Side-chain preferences of an antibody Fv against an NFACT RNA-binding domain-containing protein

The target was an NFACT RNA-binding domain-containing protein from a viral metagenome, possibly a single domain of it. Its site consisted mainly of strands and loops, with a small helical contribution.

Target sequence: MSYKTEIKCIRGQNIIFYIGKCAAGNFDIIDLAEENDIWFHISNESSAHVIASIPENTDKKELKYIIKQGAILCKQHSRYKTSKQSTTIVFTKVKHVTKTTIPGTVIISEEKVVHI

Starting Fv: VH: QVQLQQPGAELVKPGTSMKLSCKASGYTFTGFLMHWVKQRPGQGLEWIGMINPTLLTTKYNENFKSKATLTVDKSSSTAYMQFSSLTSEDSAVYYCVRELVLGKKKDKLNEYWGQGTTLTVSS VL: DIVLTQSPASLAVSLGQRATISCRASESLSLKDKNYLHWYQQKPGQPPKLLIFRASKLASGIPVRFSGSGSRTDFTLTINPVEADDVATYYCHQTVQFPLTFGSGTKLEIK

Structure prediction before any mutation:
């Protein structure tokens, strides 16, 4: 209940995405994730956290498609859901996501961006 | 060693705008949240807001949203609080605070406070 | 806003004795069995210093004679034994919900 699970078929493979629904859920999905899973957030705005579960042996091409879908989900679960304007999505590996003493609030490093 | 350097005192006239600085050293600036806290003489502590230096997200106490703007300059490892239109009620000590992060080694399980800037708004 | 009510407002304790400071929250500070209540010490002319985070965890470099306990709405900071260096004002602070808020403070003196 604190997070939602969505499964997307990407290039013939089912990829699991976790979406935090509240501050507690944003922490919960970090706890269940693996270190090489990908974490997503809206740039410059508070938003739900999204984590893509990354299968072992995922190559760069496959990862690119997964990242695009994760970013789309992050936008869909944000205040920009219906916006036609480009939305900047920040992403990084879960191992680069660190919790703070404020529920749902994290510090990140090694971040990259994608525009959706 | 971690340091948060703030100017010790500022004297300004009512109606002016100004920017308080907090220069960080001794750690990776983007690795921690930065908070700002107000303390008036003889009174307790009041949280102003915070900024995430990588996501550039901010969160404000509603009482300060029209008064203060938080920014960072990553290249100089400096956090700023910009005031709009100061009044005598803004006279206080202002602290910048580097929050600890969870699950880190001993150095990162500490919270650090600047020495504070004493702001006096007087005509 | 979550209001943190500290008691007593001031406290005089003999050296070597136990000091107990209470913090009561207007709403629960518990989320997923973790309590987002923190304790600070502020000596005259100095910034506050974190003593305890998440109710009971000692910040780095803080002596074990400081301890925290409690859950949900009722929390306690214990100093045992009290030393002369402990003369200060103590604040509780919650981070479970915005805006983040502080208690009104408890001044500790040696009698």
């Amino acid at each position: 209940m604190s997070y939602k699970t969505e499964i997307k078929c990407i290039r013939g493979q089912n990829i699991i995405f976790y979406i935090g629904k509240c501050a507690a859920g944003n922490f919960d999905i970090i706890d269940l994730a693996e270190e090489n899973d990908i974490w997503f957030h809206i740039s410059n705005e508070s938003s739900a956290h999204v984590i893509a579960s990354i299968p072992e042996n995922t190559d760069k091409k496959e990862l690119k498609y997964i990242i695009k879908q994760g970013a789309i989900l992050c936008k869909q679960h944000s205040r920009y859901k219906t916006s036609k304007q480009s939305t900047t999505i920040v992403f990084t590996k879960v191992k680069h996501v660190t919790k703070t003493t404020i529920p749902g609030t994290v510090i990140i490093s090694e971040e990259k961006v994608v525009h959706i | 060693q971690v340091q948060l350097q703030q100017p010790g005192a500022e004297l300004v006239k009512p109606g002016t705008s100004m920017k308080l600085s907090c220069k960080a050293s001794g750690y990776t600036f983007t690795g921690f949240l930065m908070h700002w806290v107000k303390q008036r003489p003889g009174q307790g502590l009041e949280w102003i807001g915070m900024i995430n230096p990588t996501l550039l997200t901010t969160k404000y106490n509603e009482n300060f949203k029209s008064k203060a703007t938080l920014t960072v300059d990553k290249s100089s490892s400096t956090a700023y609080m910009q005031f709009s239109s100061l009044t005598s009620e803004d006279s206080a000590v202002y602290y910048c605070v580097r929050e600890l992060v969870l699950g880190k080694k001993k150095d990162k399980l500490n919270e650090y406070w600047g020495q504070g800037t004493t702001l006096t708004v007087s005509s | 806003d979550i209001v943190l009510t500290q008691s007593p407002a001031s406290l005089a304790v003999s050296l070597g004795q136990r000091a107990t400071i209470s913090c009561r929250a207007s709403e629960s500070l518990s989320l997923k069995d973790k309590n987002y209540l923190h304790w600070y010490q502020q000596k005259p002319g100095q910034p506050p210093k974190l003593l305890i985070f998440r109710a009971s965890k000692l910040a780095s470099g803080i002596p074990v004679r400081f301890s925290g306990s409690g859950s949900r709405t009722d929390f306690t900071l214990t100093i045992n034994p009290v030393e002369a260096d402990d003369v200060a004002t103590y604040y509780c602070h919650q981070t479970v919900q915005f805006p983040l808020t502080f208690g009104s403070g408890t001044k500790l003196e040696i009698k």

All structures and binding effects described here were predicted by computation, and none was measured. HC and LC mark the binder's heavy and light chains, and numbering is sequential along each chain. Each variant was built from, and compared with, the best design so far, termed the reference.

The first variant combined HC T54S/T57I/E99D with LC A59L. In CDR-H2, HC T54 lay against target E111 and HC T57 against target N44 and E45. HC E99 hydrogen-bonded to the side chain and backbone of target T101, while LC A59 had no stable contact. This variant was predicted to bind more avidly than the starting design and became the reference. HC S54 packed against target I107 and I108 and bonded to the I108 backbone, suggesting that a smaller residue fitted this strand better. HC I57 kept its neighbours, HC D99 kept the side-chain bond, and HC K59 gained a bond to target S46. No substitution could be credited individually.

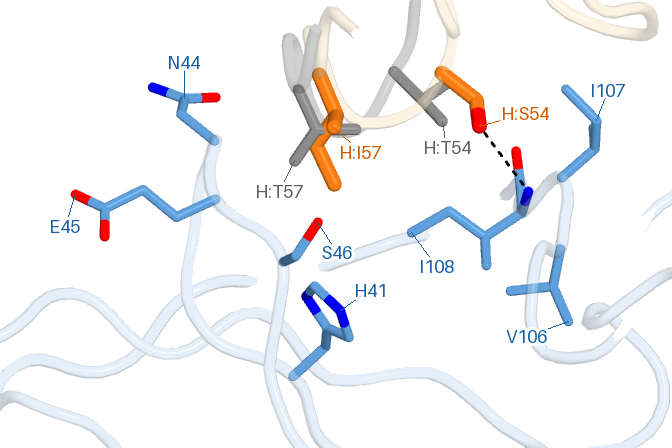
HC T57I and T54S, with old side chains in gray, new ones in orange and target residues, including N44, E45, I107 and I108, in blue. In every panel, a dashed line is a polar contact in that particular model; the description keeps to bonds found in a majority of the models.

HC G31A/L55I/L56F was combined with LC L100E. HC L55 packed against target W39 and I108, and LC L100 against target I102; HC G31 and L56 only grazed target I107 and N44, respectively. Predicted binding deteriorated sharply. HC I55 gained a backbone bond to target N44 but left W39, and LC E100 scarcely reached target I102. Poorer hydrophobic packing, with a charge beside a nonpolar residue, was a plausible cause.

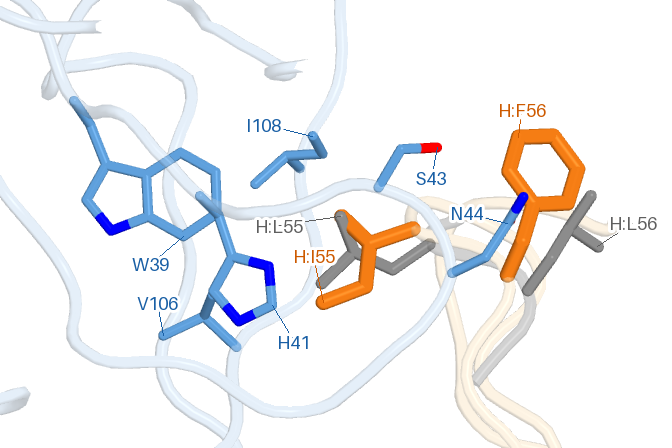
HC L55I and L56F with target W39, N44 and I108.

The next variant carried HC L33Q/L100M/G103R and LC Y36T. HC L33 covered target T100, T105 and I107, HC L100 met target T101, and LC Y36 met target P103; HC G103 had no regular partner. With these substitutions, the modelled complex was much weaker. The binder shifted, and although HC R103 reached target T98 and I107, HC Q33 retained only I107, and HC M100 and LC T36 lost the former contacts. The loop around target T101 had probably lost too much packing.

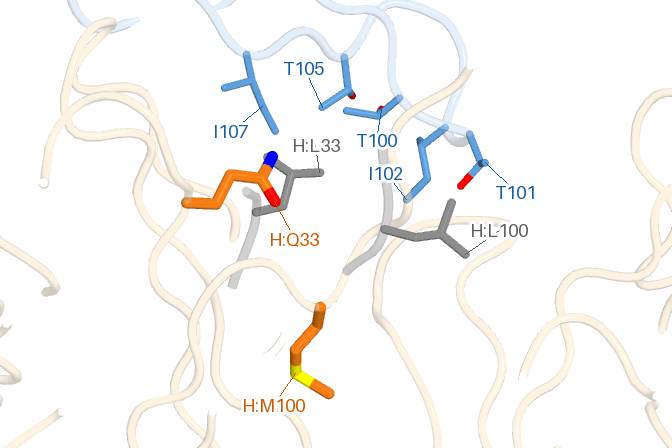
HC L33Q and L100M with target T100, T101, T105 and I107.

HC G31D/D99E replaced the glycine at the edge of target I107 and lengthened the CDR-H3 aspartate bonded to target T101. Computed affinity worsened. HC D31 remained marginal, while HC E99 regained its bond to the target T101 backbone. The contacts did not explain the decline, but an added hydrogen bond was evidently no guarantee of improvement.

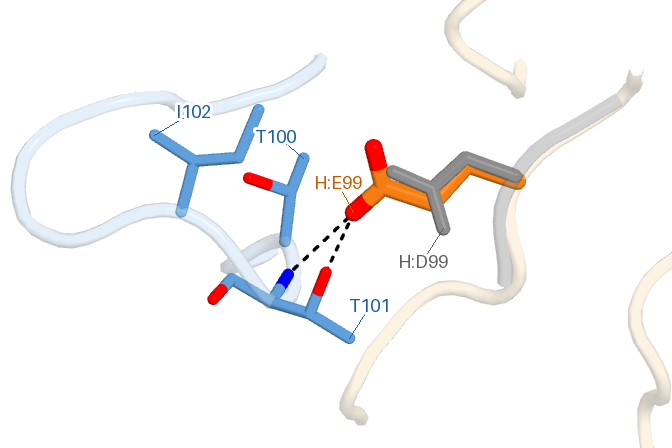
HC D99E with target T100, T101 and I102.

HC I57L/D99L was paired with LC L31Y/F98V. HC I57 rested on target N44 and E45, HC D99 bonded to target T101, LC L31 touched target A24 and P103, and LC F98 touched target I102. The variant was expected to bind far less avidly than the reference. No reliable binding arrangement emerged, so new contacts could not be assigned. Leucine cannot reproduce the aspartate's side-chain hydrogen bond, which may have contributed.

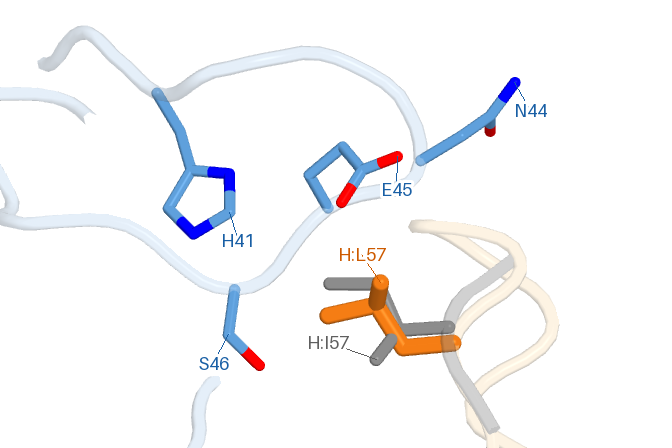
HC I57L with target H41, N44, E45 and S46.

HC L55I/I57D altered the leucine against target W39 and I108 and the isoleucine against target N44 and E45. Computed binding deteriorated greatly. HC I55 again lost target W39 while bonding to the N44 backbone, and HC D57 kept its neighbours and added hydrogen bonds to target S46. These bonds may have been outweighed by the lost tryptophan contact or by placing a carboxylate beside target E45.

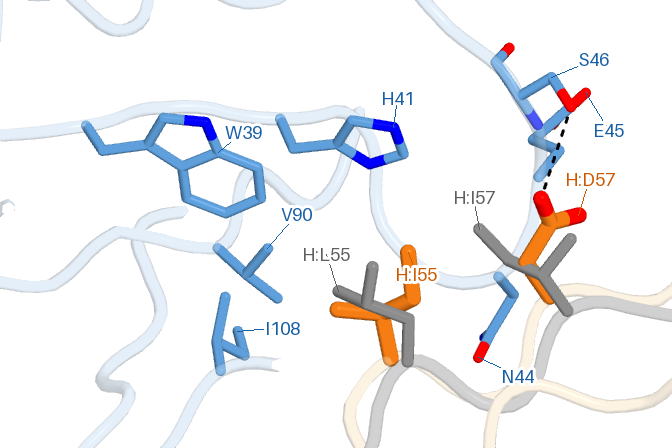
HC L55I and I57D with target W39, N44, E45, S46 and I108.

Another variant joined HC N52M/L102D/G103D to LC K32H. HC N52 bonded to the backbone of target V106, and HC L102 made a backbone bond with target K99 while packing against K99 and T100. HC G103 lacked a stable contact, and LC K32 formed a salt bridge with target D28. The resulting complex was predicted to be much weaker. HC M52 touched target I107 in place of the V106 bond, and HC S54 lost its hold on that strand. HC D102 lost target T100, HC D103 grazed target T98, and LC H32 reduced the salt bridge to a hydrogen bond. Several anchors thus appeared to loosen together.

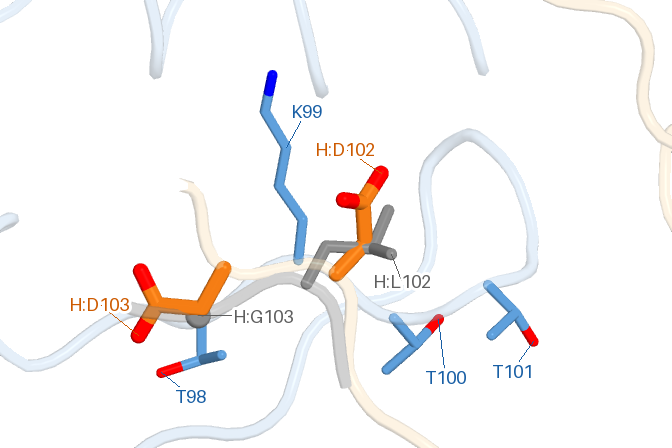
HC L102D and G103D with target T98, K99, T100 and T101.

HC L100A was introduced with LC V96L. The CDR-H3 leucine had packed against target T101, whereas the CDR-L3 valine only brushed target P103. Predicted affinity improved, and both substitutions were carried into the reference. HC A100 lightly touched target T100 and T101, and LC L96 stayed peripheral. LC T95 lost its bond to the target T101 backbone, and LC L100 its packing on target I102. Relief of crowding was conceivable, but the contacts did not account for the gain.

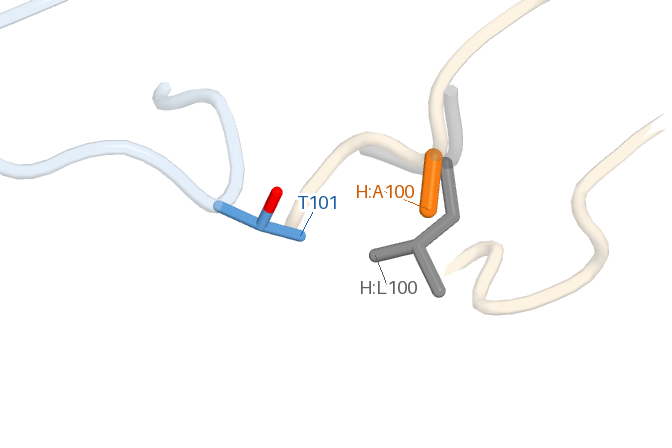
HC L100A with target T101.

HC P53E/K59S was then combined with LC F53D/L96M. HC K59 bonded to target S46 and the framework residue LC F53 packed against target T101; HC P53 and LC L96 skimmed target I107 and P103, respectively. This variant was expected to bind far less avidly. HC E53 and S59 made no lasting contact, and LC D53 and M96 made only faint ones. Losing the S46 bond and the aromatic packing probably outweighed new packing elsewhere.

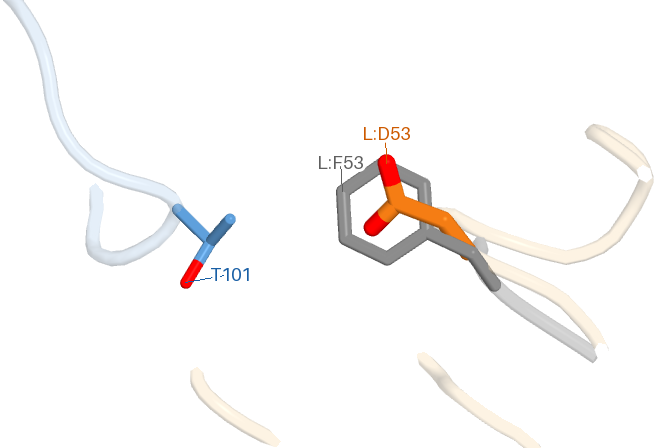
LC F53D with target T101.

The following variant carried HC G31K/L55Y and LC K32P/F98I. HC G31 bordered target I107, HC L55 rested on target W39 and I108, LC K32 paired with target D28, and LC F98 covered target I102. Modelled binding deteriorated severely. HC K31 stayed marginal, HC Y55 exchanged target W39 for E111, LC P32 could form no salt bridge, and LC I98 lost contact. HC N52 also lost its bond to target V106, so the cost was probably shared among several positions.

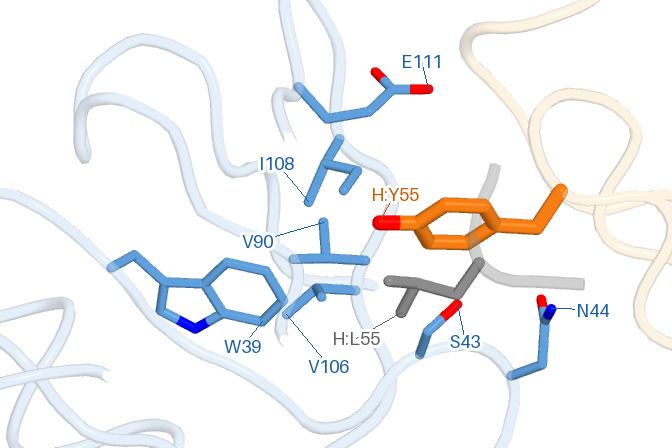
HC L55Y with target W39, I108 and E111.

HC F32H/L102D replaced a phenylalanine that grazed target I107 and the leucine lying along target K99, T100 and T101. With both introduced, the computed complex was weaker. HC H32 remained peripheral, while HC D102 kept the backbone bond and packing with target K99 but lost T100 and T101. As in the earlier variant containing HC L102D, the short, charged side chain seemed unable to cover the loop as leucine had.

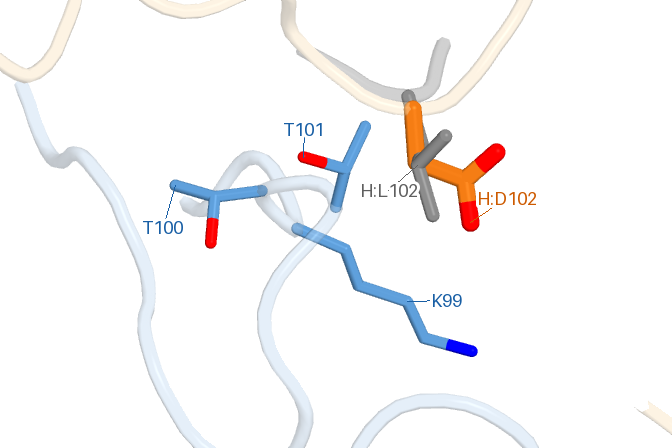
HC L102D with target K99, T100 and T101.

HC S54F was paired with LC T95V. The serine sat against target I107 and I108 and bonded to the I108 backbone, while the threonine lightly touched target T101, I102 and P103. Predicted affinity fell steeply. LC V95 made similar light contacts, but HC F54 lost the hydrogen bond and lay against target I108 and E111, and HC L55 lost target W39. The ring was probably too bulky for the serine's place.

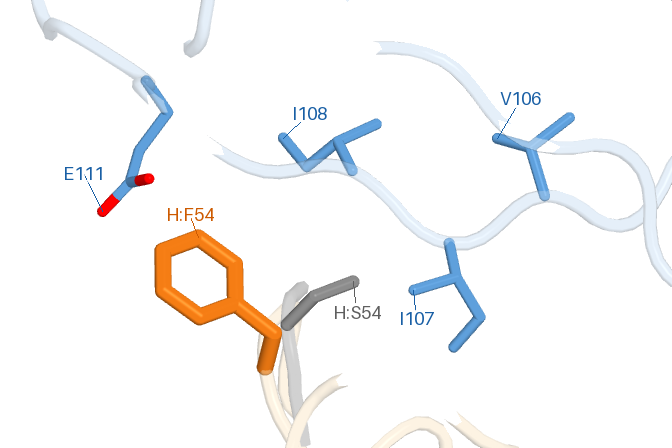
HC S54F with target I107, I108 and E111.

HC N52M with LC Y36H changed the asparagine bonded to the target V106 backbone and the tyrosine against target P103. The variant was predicted to bind much less avidly than the reference. LC H36 preserved its contact, whereas HC M52 traded its bond for packing on target I107, and HC S54 again detached from target I107 and I108. This recurrence suggested that the asparagine helped to position CDR-H2 along the strand.

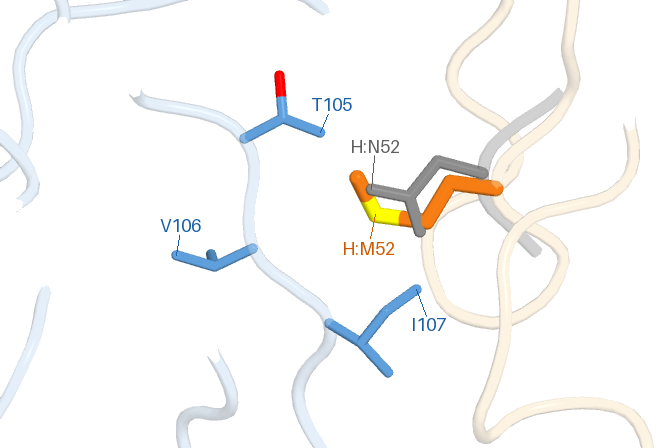
HC N52M with target T105, V106 and I107.

HC L33Y/S54D altered the leucine over target T100, T105 and I107 and the serine bonded to target I108. Modelled binding deteriorated by a wide margin. HC Y33 kept the same partners, but HC D54 lost the serine's contacts and approached target E111. Repulsion between these acids may have displaced CDR-H2, since HC N52, L55 and K59 lost target V106, W39 and S46, respectively.

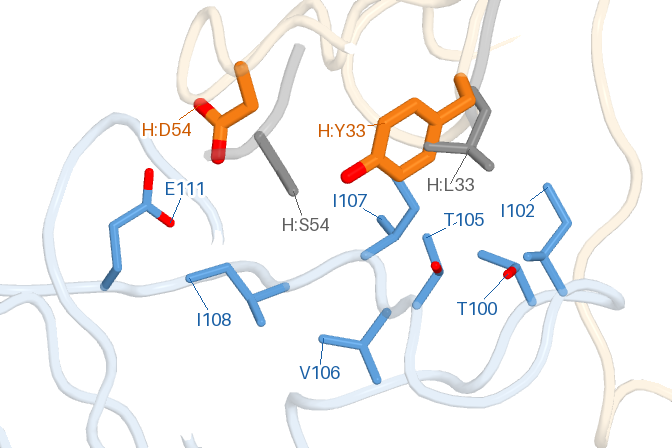
HC L33Y and S54D with target T100, T105, I107, I108 and E111.

HC I57K/V101I replaced the isoleucine against target N44 and E45 and the valine against target T98. When these were introduced, the predicted complex was far weaker. Both new residues kept those partners, but HC L55 lost target W39 and HC K59 lost its bond to target S46. The long, charged lysine may have disturbed its CDR-H2 neighbours, although its effect was not isolated.

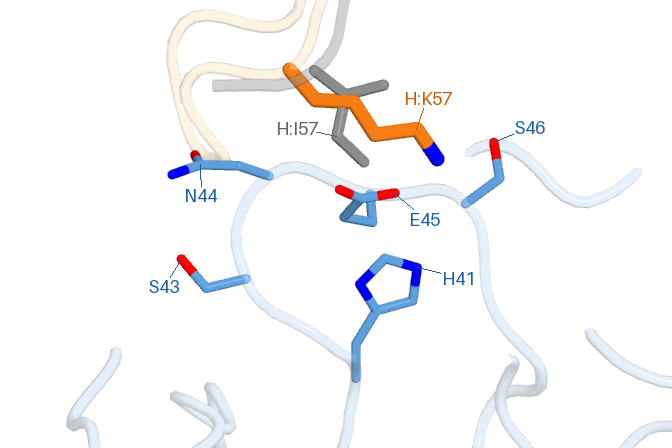
HC I57K with target N44, E45 and S46.

The best design overall carried HC T54S/T57I/E99D/L100A and LC A59L/V96L. It was predicted to bind far better than the starting Fv, with a confidently modelled interface.

Final Fv: VH: QVQLQQPGAELVKPGTSMKLSCKASGYTFTGFLMHWVKQRPGQGLEWIGMINPSLLITKYNENFKSKATLTVDKSSSTAYMQFSSLTSEDSAVYYCVRDAVLGKKKDKLNEYWGQGTTLTVSS VL: DIVLTQSPASLAVSLGQRATISCRASESLSLKDKNYLHWYQQKPGQPPKLLIFRASKLLSGIPVRFSGSGSRTDFTLTINPVEADDVATYYCHQTLQFPLTFGSGTKLEIK

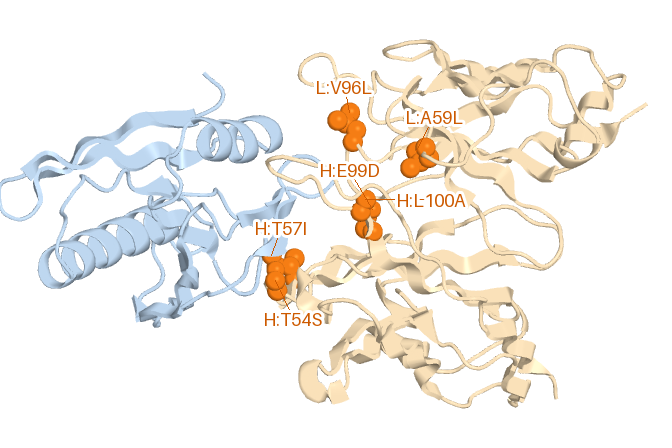
The whole final complex, with the target in pale blue, the binder in pale orange and side chains differing from the start as orange spheres.

Because substitutions always came in groups, the preferences at single positions remained inferences. In CDR-H2, the predictions favored compact, neutral hydrogen-bonding residues, HC N52 and S54, against the backbone of target V106 and I108. Beside them they favored leucine at HC 55 to reach target W39, isoleucine at HC 57 against target N44 and E45, and HC K59 bonded to target S46. Along target T98 to I107, they favored nonpolar or aromatic packing from HC L33, V101 and L102 and LC L31, Y36, F53 and F98, with a short acid at HC 99 bonding to target T101 and a small residue at HC 100. LC K32 supplied a positive charge for target D28. The predictions disfavored variants with methionine at HC 52, bulk at HC 54, isoleucine or tyrosine at HC 55, or either charge at HC 57, as well as those placing an acid near target E111 or in place of a hydrophobic contact.